The binder covered a surface of a stress-response A/B barrel domain-containing protein from Actinomycetes where a helix leads through a loop into a strand, and where arginine and glutamine side chains border a nonpolar patch. All structures and effects described here came from computational prediction, and none was confirmed by experiment.

Target sequence: MLHHVIALRFHEGTTASDIQRMADGLLGLKDVIGTIRSMRMGRDLQIRPDNFEFASLIEFDDEAGYLEFRDHPAHQRVVRELIQPIMAERAGVVFLAP

Starting design, a three-helix minibinder of 68 residues: MSAEELFEKAIEQYEKFKKSGGKDRKAKKKALKYLKKFAKRAVKEAGSDDEDEAEEAYDKALTYFFGV

Modelled complex:
């Protein structure tokens, strides 16, 4: 199984509502992109104050499934409208595991 | 400028933004401007003036830098 892990930090002034709209947009993709096996995401608990602020874990059967998600117009629209305006930093890991 | 040269300028500005820890918002704005010019130029170099195709190319480029 392919695991796609992204951590985000947001621009100063980003609201909880902005983050929720982004999260809802991403979660809605599971209904339109058939290669998404699971999605988990949420805001960091701030137990360590220098952590990233948000993380997502999205799972696919294989690389072909991930590439279909990456290139899907619905995902690209979420990026353009909901992620790009608030994203300050991004760190990503993609790996294979059961 | 060619599409390739515009994309190289976008990368230069995006890397400046990244090195700042996302604080250099002027560099982010410049990167986005170069990406939009890149998308229009790339579609034109492929033989089209279609505005929808340019928007699709821009969305693909944005996803490369800002995708989740």
């Amino acid at each position: 199984m392919l695991h796609h892990v992204i951590a985000l930090r947001f621009h100063e002034g980003t609201t909880a509502s902005d983050i929720q709209r982004m999260a809802d947009g991403l979660l809605g993709l599971k209904d339109v992109i058939g290669t998404i096996r699971s999605m988990r995401m949420g805001r960091d608990l701030q137990i360590r104050p220098d952590n990233f602020e948000f993380a997502s874990l999205i799972e696919f059967d294989d690389e072909a499934g991930y590439l279909e998600f990456r290139d899907h117009p619905a995902h690209q629209r979420v990026v353009r409208e909901l992620i790009q305006p608030i994203m300050a930093e991004r760190a990503g890991v993609v790996f294979l595991a059961p | 400028m060619s599409a390739e040269e515009l994309f190289e300028k976008a990368i230069e500005q995006y890397e400046k933004f990244k090195k700042s820890g996302g604080k250099d918002r002027k560099a982010k704005k410049k990167a986005l401007k170069y990406l939009k010019k890149f998308a229009k130029r790339a579609v034109k170099e492929a033989g089209s003036d279609d505005e929808d195709e340019a928007e699709e190319a821009y969305d693909k480029a944005l996803t490369y830098f800002f995708g989740v």

In the starting model, binder F17 and R25 lay against target H11, while binder K28 hydrogen-bonded to that histidine and to the target backbone at Q84 and M87. On the binder's third helix, E55 and D59 formed salt bridges with target R80, and F66 rested on target Q84 and M87. The binder's last residue, V68, reached target I6, L8, L26 and I83. Each step applied mutations to the binder that was the running best, initially this design.

Step 1 combined L32->D with F66->N and was strongly disfavored by the calculation. Both original side chains had leaned on target Q84, with the phenylalanine also covering target M87. The variant could not be placed reliably on the target, perhaps because small polar groups were poor substitutes for this nonpolar packing.

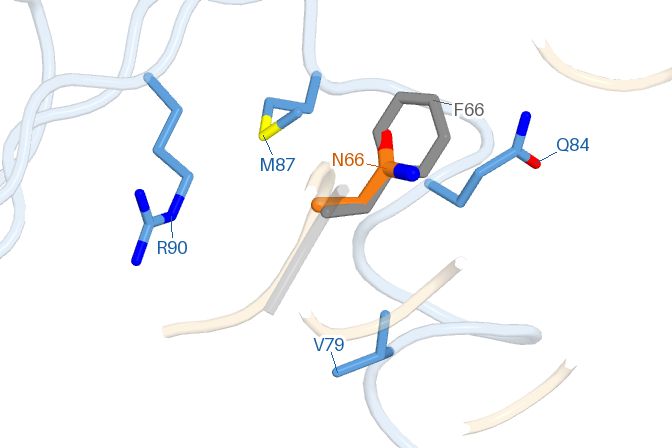
F66->N near target V79, Q84, M87 and R90, with the old side chain gray, the new one orange and target residues blue. Throughout, dashed lines are the polar contacts of just the one model drawn; the text counts only contacts that most of the models share.

In step 2, R25->N and K60->H were expected to reduce affinity. The long arginine on the second helix had lain against target H11, which the shorter asparagine only grazed. Binder position 60 was marginal to the interface before and after, so lost packing on H11 was a plausible cause, though it was not isolated.

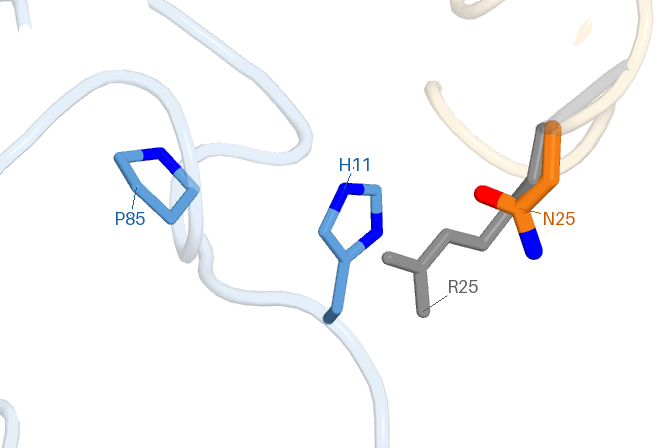
R25->N with target H11 and P85.

Step 3, R41->Q with F66->L, was favored by the calculation and became the running best. Binder position 41 had no lasting contact with the target in either form. Leucine at 66 preserved the packing on target Q84 and M87, while binder V68 left target I6 and L26 and met target V79. A smaller, branched side chain may have let the binder's end settle closer to the target helix.

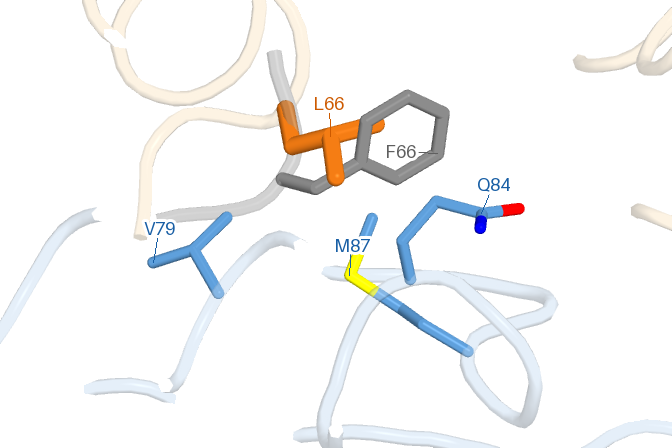
F66->L with target V79, Q84 and M87.

Y58->F, L62->V and G67->D, made together in step 4, were expected to enhance affinity, and all were carried forward. The phenylalanine packed against target R80, whereas the tyrosine had lacked a steady partner. The valine retained target R80 and exchanged target V79 for Q84. The aspartate kept the glycine's backbone hydrogen bond to target R90 and added packing and a salt bridge. Binder D59 also gained a salt bridge to target R77, and binder L66 now reached target V79 and I83. Better charge pairing with the arginines probably helped, although the mutations could not be credited separately.

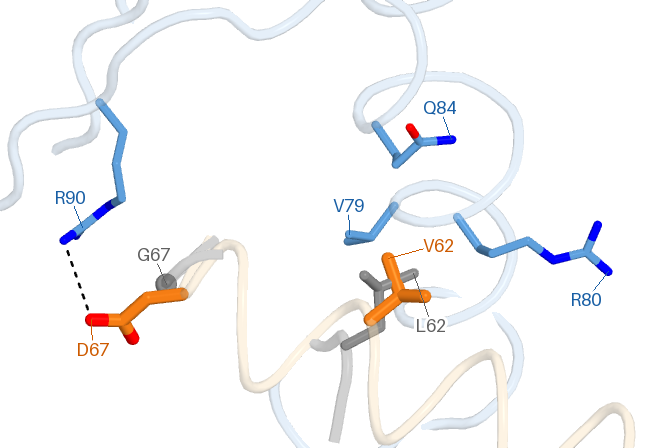
L62->V and G67->D with target V79, R80, Q84 and R90.

Step 5 introduced F17->M, K28->T and L66->D, which the calculation heavily disfavored. No dependable binding arrangement emerged. Threonine was probably too short for the lysine's hydrogen bonds to target H11, Q84 and M87. The aspartate would have brought a charge against target V79, I83 and M87, where nothing could repay its loss of water.

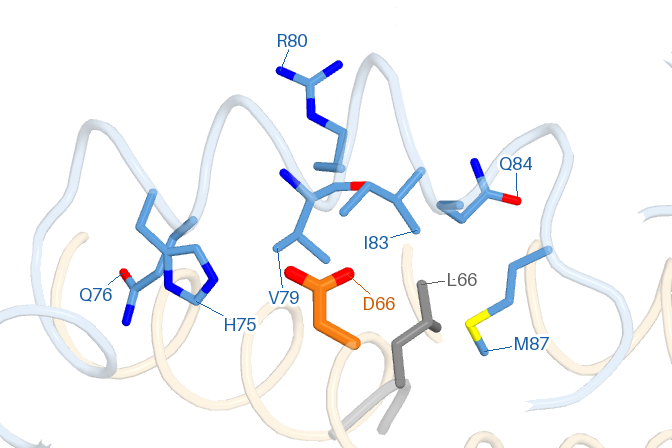
L66->D laid onto the earlier design's pose, with target V79, I83, Q84 and M87 among the residues drawn.

For step 6, R25->Q, D67->N and V68->Y were expected to reduce affinity sharply. The binder's placement became uncertain. Asparagine resembles aspartate in shape but lacks the charge that had paired with target R90, and tyrosine may have been too bulky for the valine's place against target V79 and I83. The arginine that had rested on target H11 was also gone.

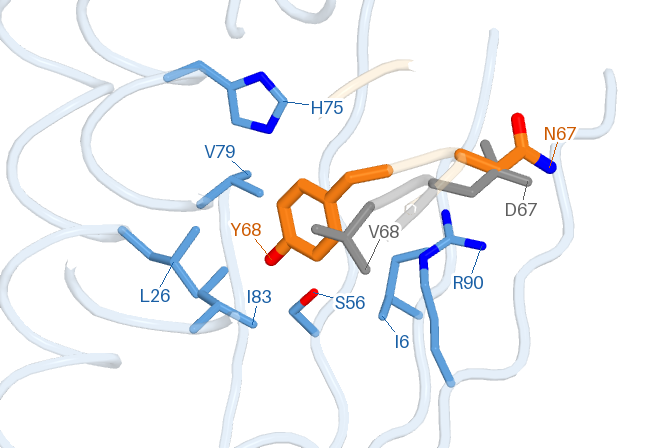
V68->Y and D67->N with target I6, L26, S56, H75, V79, I83 and R90.

The mutations of step 7, G22->L, D59->Q and V62->E, were strongly disfavored by the calculation and yielded no reliable complex. Glutamine removed the charge that had engaged target R77 and R80, while glutamate replaced a compact nonpolar contact with target R80 and Q84. The glycine had only skimmed the target, but leucine there might have strained the binder's loop.

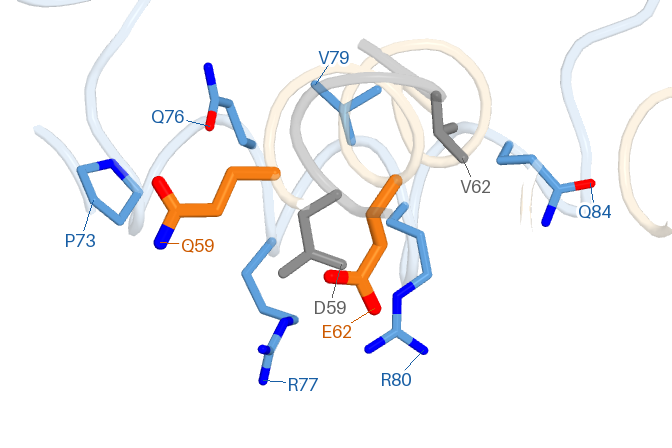
D59->Q and V62->E superposed on the earlier design's pose, with target P73, Q76, R77, V79, R80 and Q84.

Step 8 paired F58->A with L66->Q, and a large reduction in affinity was expected. The model found no convincing placement. Alanine removed the ring that had lain on target R80, and glutamine, although uncharged, offered a polar amide to target V79, I83 and M87. This fitted a need for nonpolar character at binder position 66.

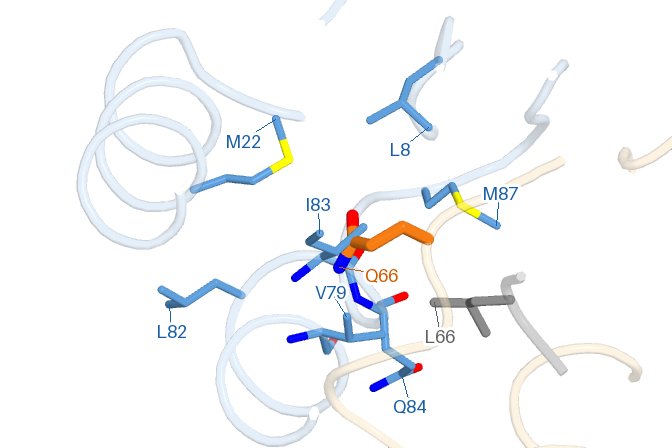
L66->Q laid onto the earlier design's pose, near target residues including V79, I83, Q84 and M87.

In step 9, V62->L and L66->F restored two starting residues, and the calculation disfavored them by a wide margin. Leucine at 62 kept the valine's partners, but the phenylalanine lacked the contacts with target V79 and I83. Binder F58 parted from target R80, and binder D59 from target R77. Binder V68 regained target I6, L8 and L26, suggesting that the larger residues shifted the binder's end at the expense of its third helix.

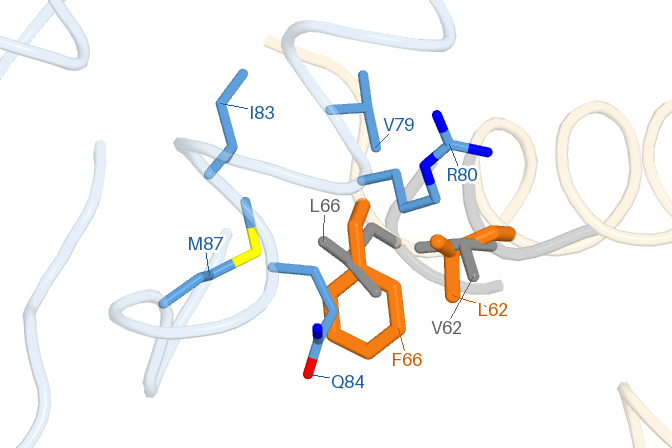
L66->F and V62->L with target V79, R80, I83, Q84 and M87.

F17->M and F58->Y, tested in step 10, were expected to reduce affinity. The first-helix phenylalanine had covered target H11 and A88, whereas methionine merely brushed A88. The tyrosine still lay on target R80, but binder K28 lost its packing against target Q84. The contacts suggested that a flat ring suited binder position 17, without excluding a cost from the added hydroxyl.

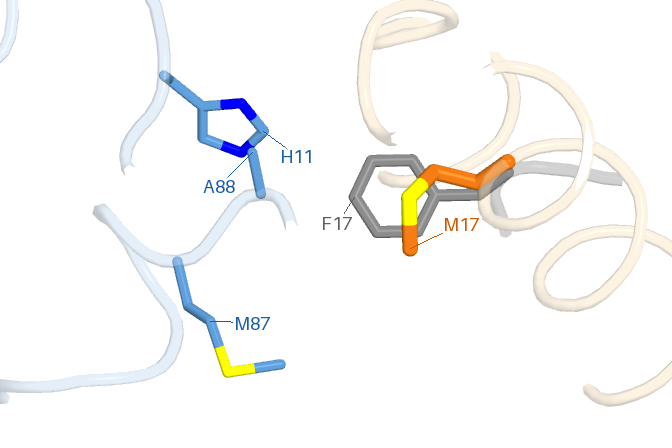
F17->M with target H11, M87 and A88.

Step 11 comprised Y14->F, L66->F and D67->G and was heavily disfavored by the calculation. Glycine retained the backbone hydrogen bond to target R90 but gave up the salt bridge and packing. Phenylalanine at 66 again missed target V79 and I83, and binder D59 and K60 lost their packing on target Q76. Binder Y14 had hardly touched the target, so the visible losses lay along the third helix and tail.

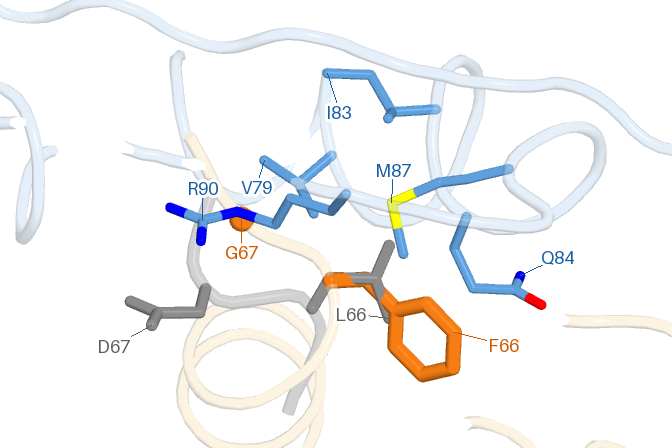
L66->F and D67->G with target V79, I83, Q84, M87 and R90.

With K28->Y and D67->L in step 12, affinity was expected to fall steeply. No trustworthy complex was obtained. A rigid tyrosine was unlikely to reproduce the lysine's hydrogen bonds to target H11 and the backbone of target Q84 and M87, and leucine could not form a salt bridge with target R90. Either loss might have been responsible.

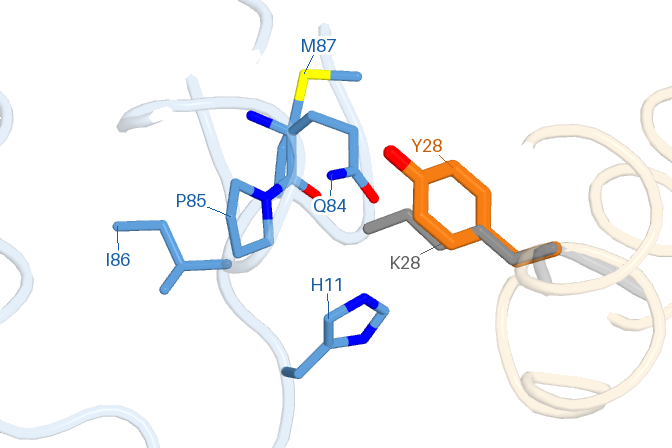
K28->Y superposed on the earlier design's pose, with target H11, Q84, P85, I86 and M87.

Step 13 brought G21->H and F58->D, a pair strongly disfavored by the calculation. The loop histidine gained packing and a hydrogen bond with target E89. The aspartate, however, made no steady contact despite being opposite in charge to target R80, on which the ring had rested. Binder D59 also lost target Q76 and R77, and these losses apparently outweighed the gain at the rim.

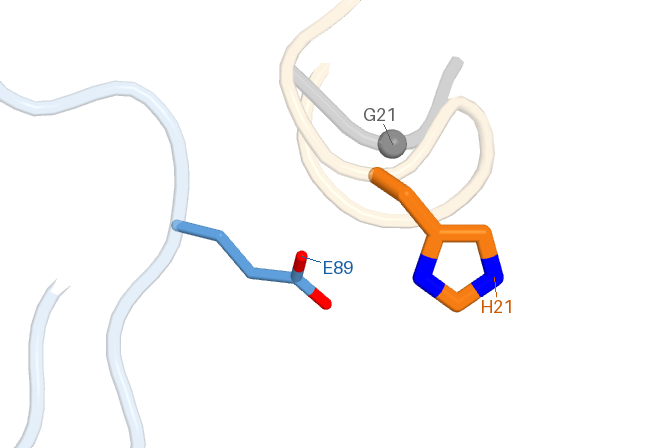
G21->H with target E89.

In step 14, R25->H, D59->F and T63->L were expected to reduce affinity greatly. The binder had no well-defined position. Phenylalanine could not replace the salt bridges to target R77 and R80, and leucine may have crowded target Q76 and V79, where the threonine had fitted. The shorter histidine also put the contact with target H11 at risk.

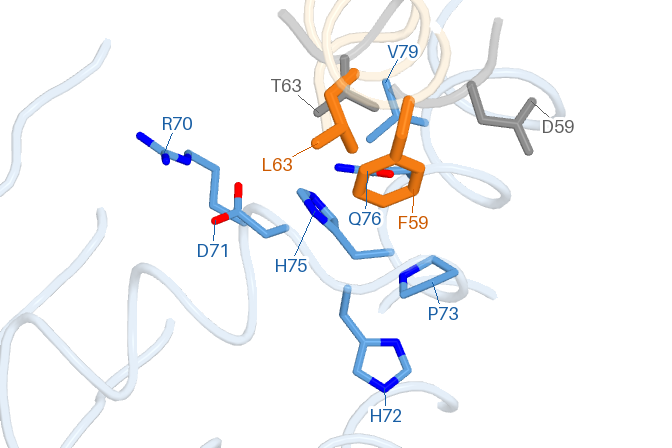
D59->F and T63->L laid onto the earlier design's pose, near target residues including P73, H75, Q76 and V79.

Step 15 made E4->K and I11->S, which the calculation favored, and the variant became the running best. Both positions lay on the binder's first helix, and neither touched the target consistently before or after mutation. The contacts did not explain this result.

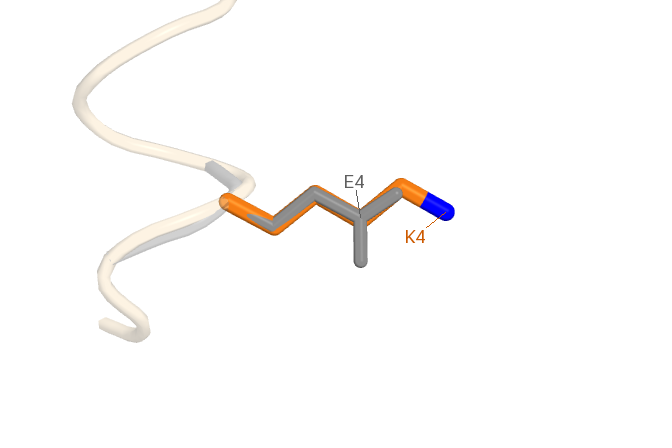
E4->K, with no target residue close enough to be drawn.

F17->W and L66->F followed in step 16 and were expected to reduce affinity substantially. Tryptophan kept target H11 and A88 and added target M87. Phenylalanine at 66 once more lacked target V79 and I83, while binder V68 gained target I6 and L8 and binder D59 lost its salt bridge to target R77. The recurrence of this pattern implicated the ring at 66, although it was never tested alone.

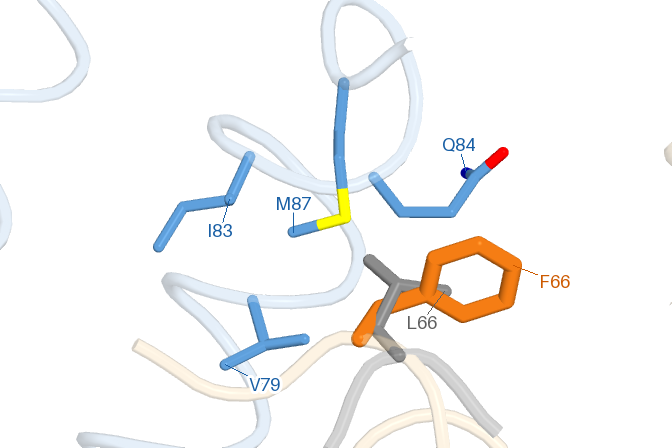
L66->F with target V79, I83, Q84 and M87.

Step 17, Y14->I with V62->A, was strongly disfavored by the calculation and left the binding geometry unresolved. Alanine may have been too small to fill the valine's space against target R80 and Q84. The tyrosine had only grazed target M87, but replacing it could have disturbed packing within the binder.

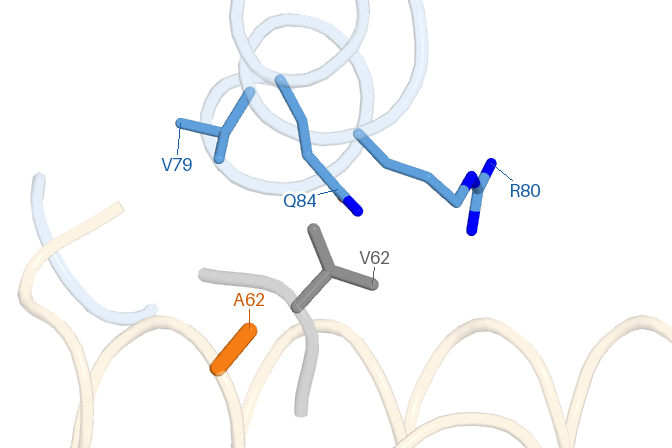
V62->A with target V79, R80 and Q84.

For G21->R and D59->H in step 18, a large reduction in affinity was expected. The arginine formed a salt bridge with target E89 but also approached the like charge of target R9. The histidine merely packed on target R80, whereas the aspartate had paired with both target R77 and R80. A peripheral salt bridge seemed unable to compensate for the central ones.

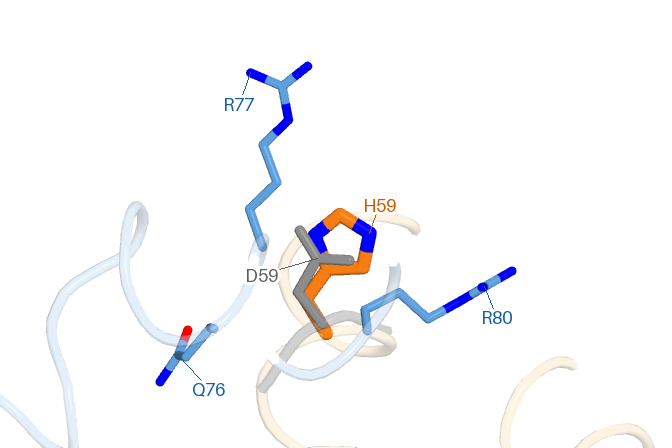
D59->H with target Q76, R77 and R80.

Step 19 joined V62->E to L66->S, and the calculation disfavored it heavily. The variant could not be positioned with confidence. The two original side chains, one helical turn apart, had together covered target V79, R80, I83, Q84 and M87. A carboxylate and a small hydroxyl probably broke up this nonpolar face.

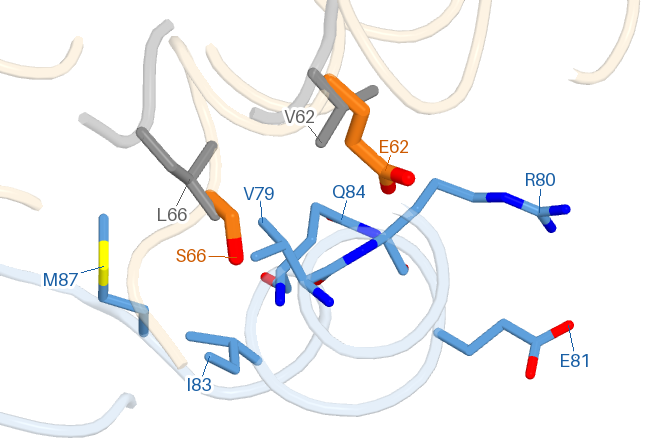
L66->S and V62->E superposed on the earlier design's pose, with target V79, R80, E81, I83, Q84 and M87.

The best design overall was that of step 15, carrying E4->K, I11->S, R41->Q, Y58->F, L62->V, F66->L and G67->D. It was strongly favored over the start by the calculation, and its interface was predicted with confidence.

Final sequence: MSAKELFEKASEQYEKFKKSGGKDRKAKKKALKYLKKFAKQAVKEAGSDDEDEAEEAFDKAVTYFLDV

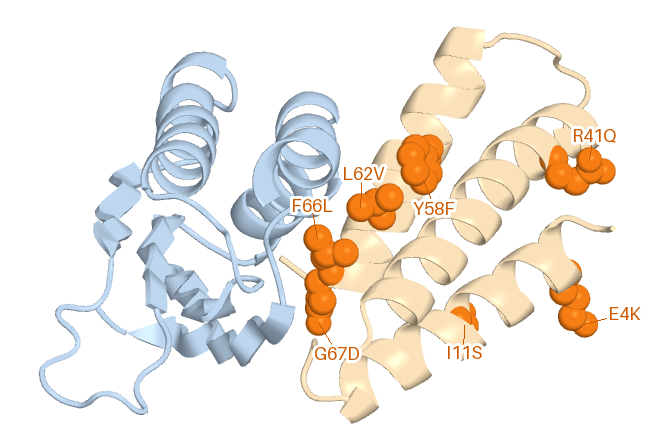
The whole final complex, with the target pale blue, the binder pale orange and side chains that differ from the start as orange spheres.

Taken together, the predictions favored a binder with a compact nonpolar center flanked by acidic groups, although mutations always came in combination and individual roles remained inferences. At the center, leucine at binder position 66 covered target V79, I83, Q84 and M87, supported by valines at binder positions 62 and 68 and by binder F58 against target R80. Around it, binder E55 paired with target R80, binder D59 with target R77 and R80, and binder D67 with target R90. Near target H11, the preferred designs kept the ring of binder F17, the long side chain of binder R25 and the hydrogen-bonding amine of binder K28.

The predictions went against variants that placed a polar residue or restored phenylalanine at binder position 66, replaced the valine at 62, removed the ring at 58 or the lysine at 28, or neutralized 59 or 67. Added contacts with target E89, or with target I6 and L8, did not make up for weaker predicted contact along the target helix.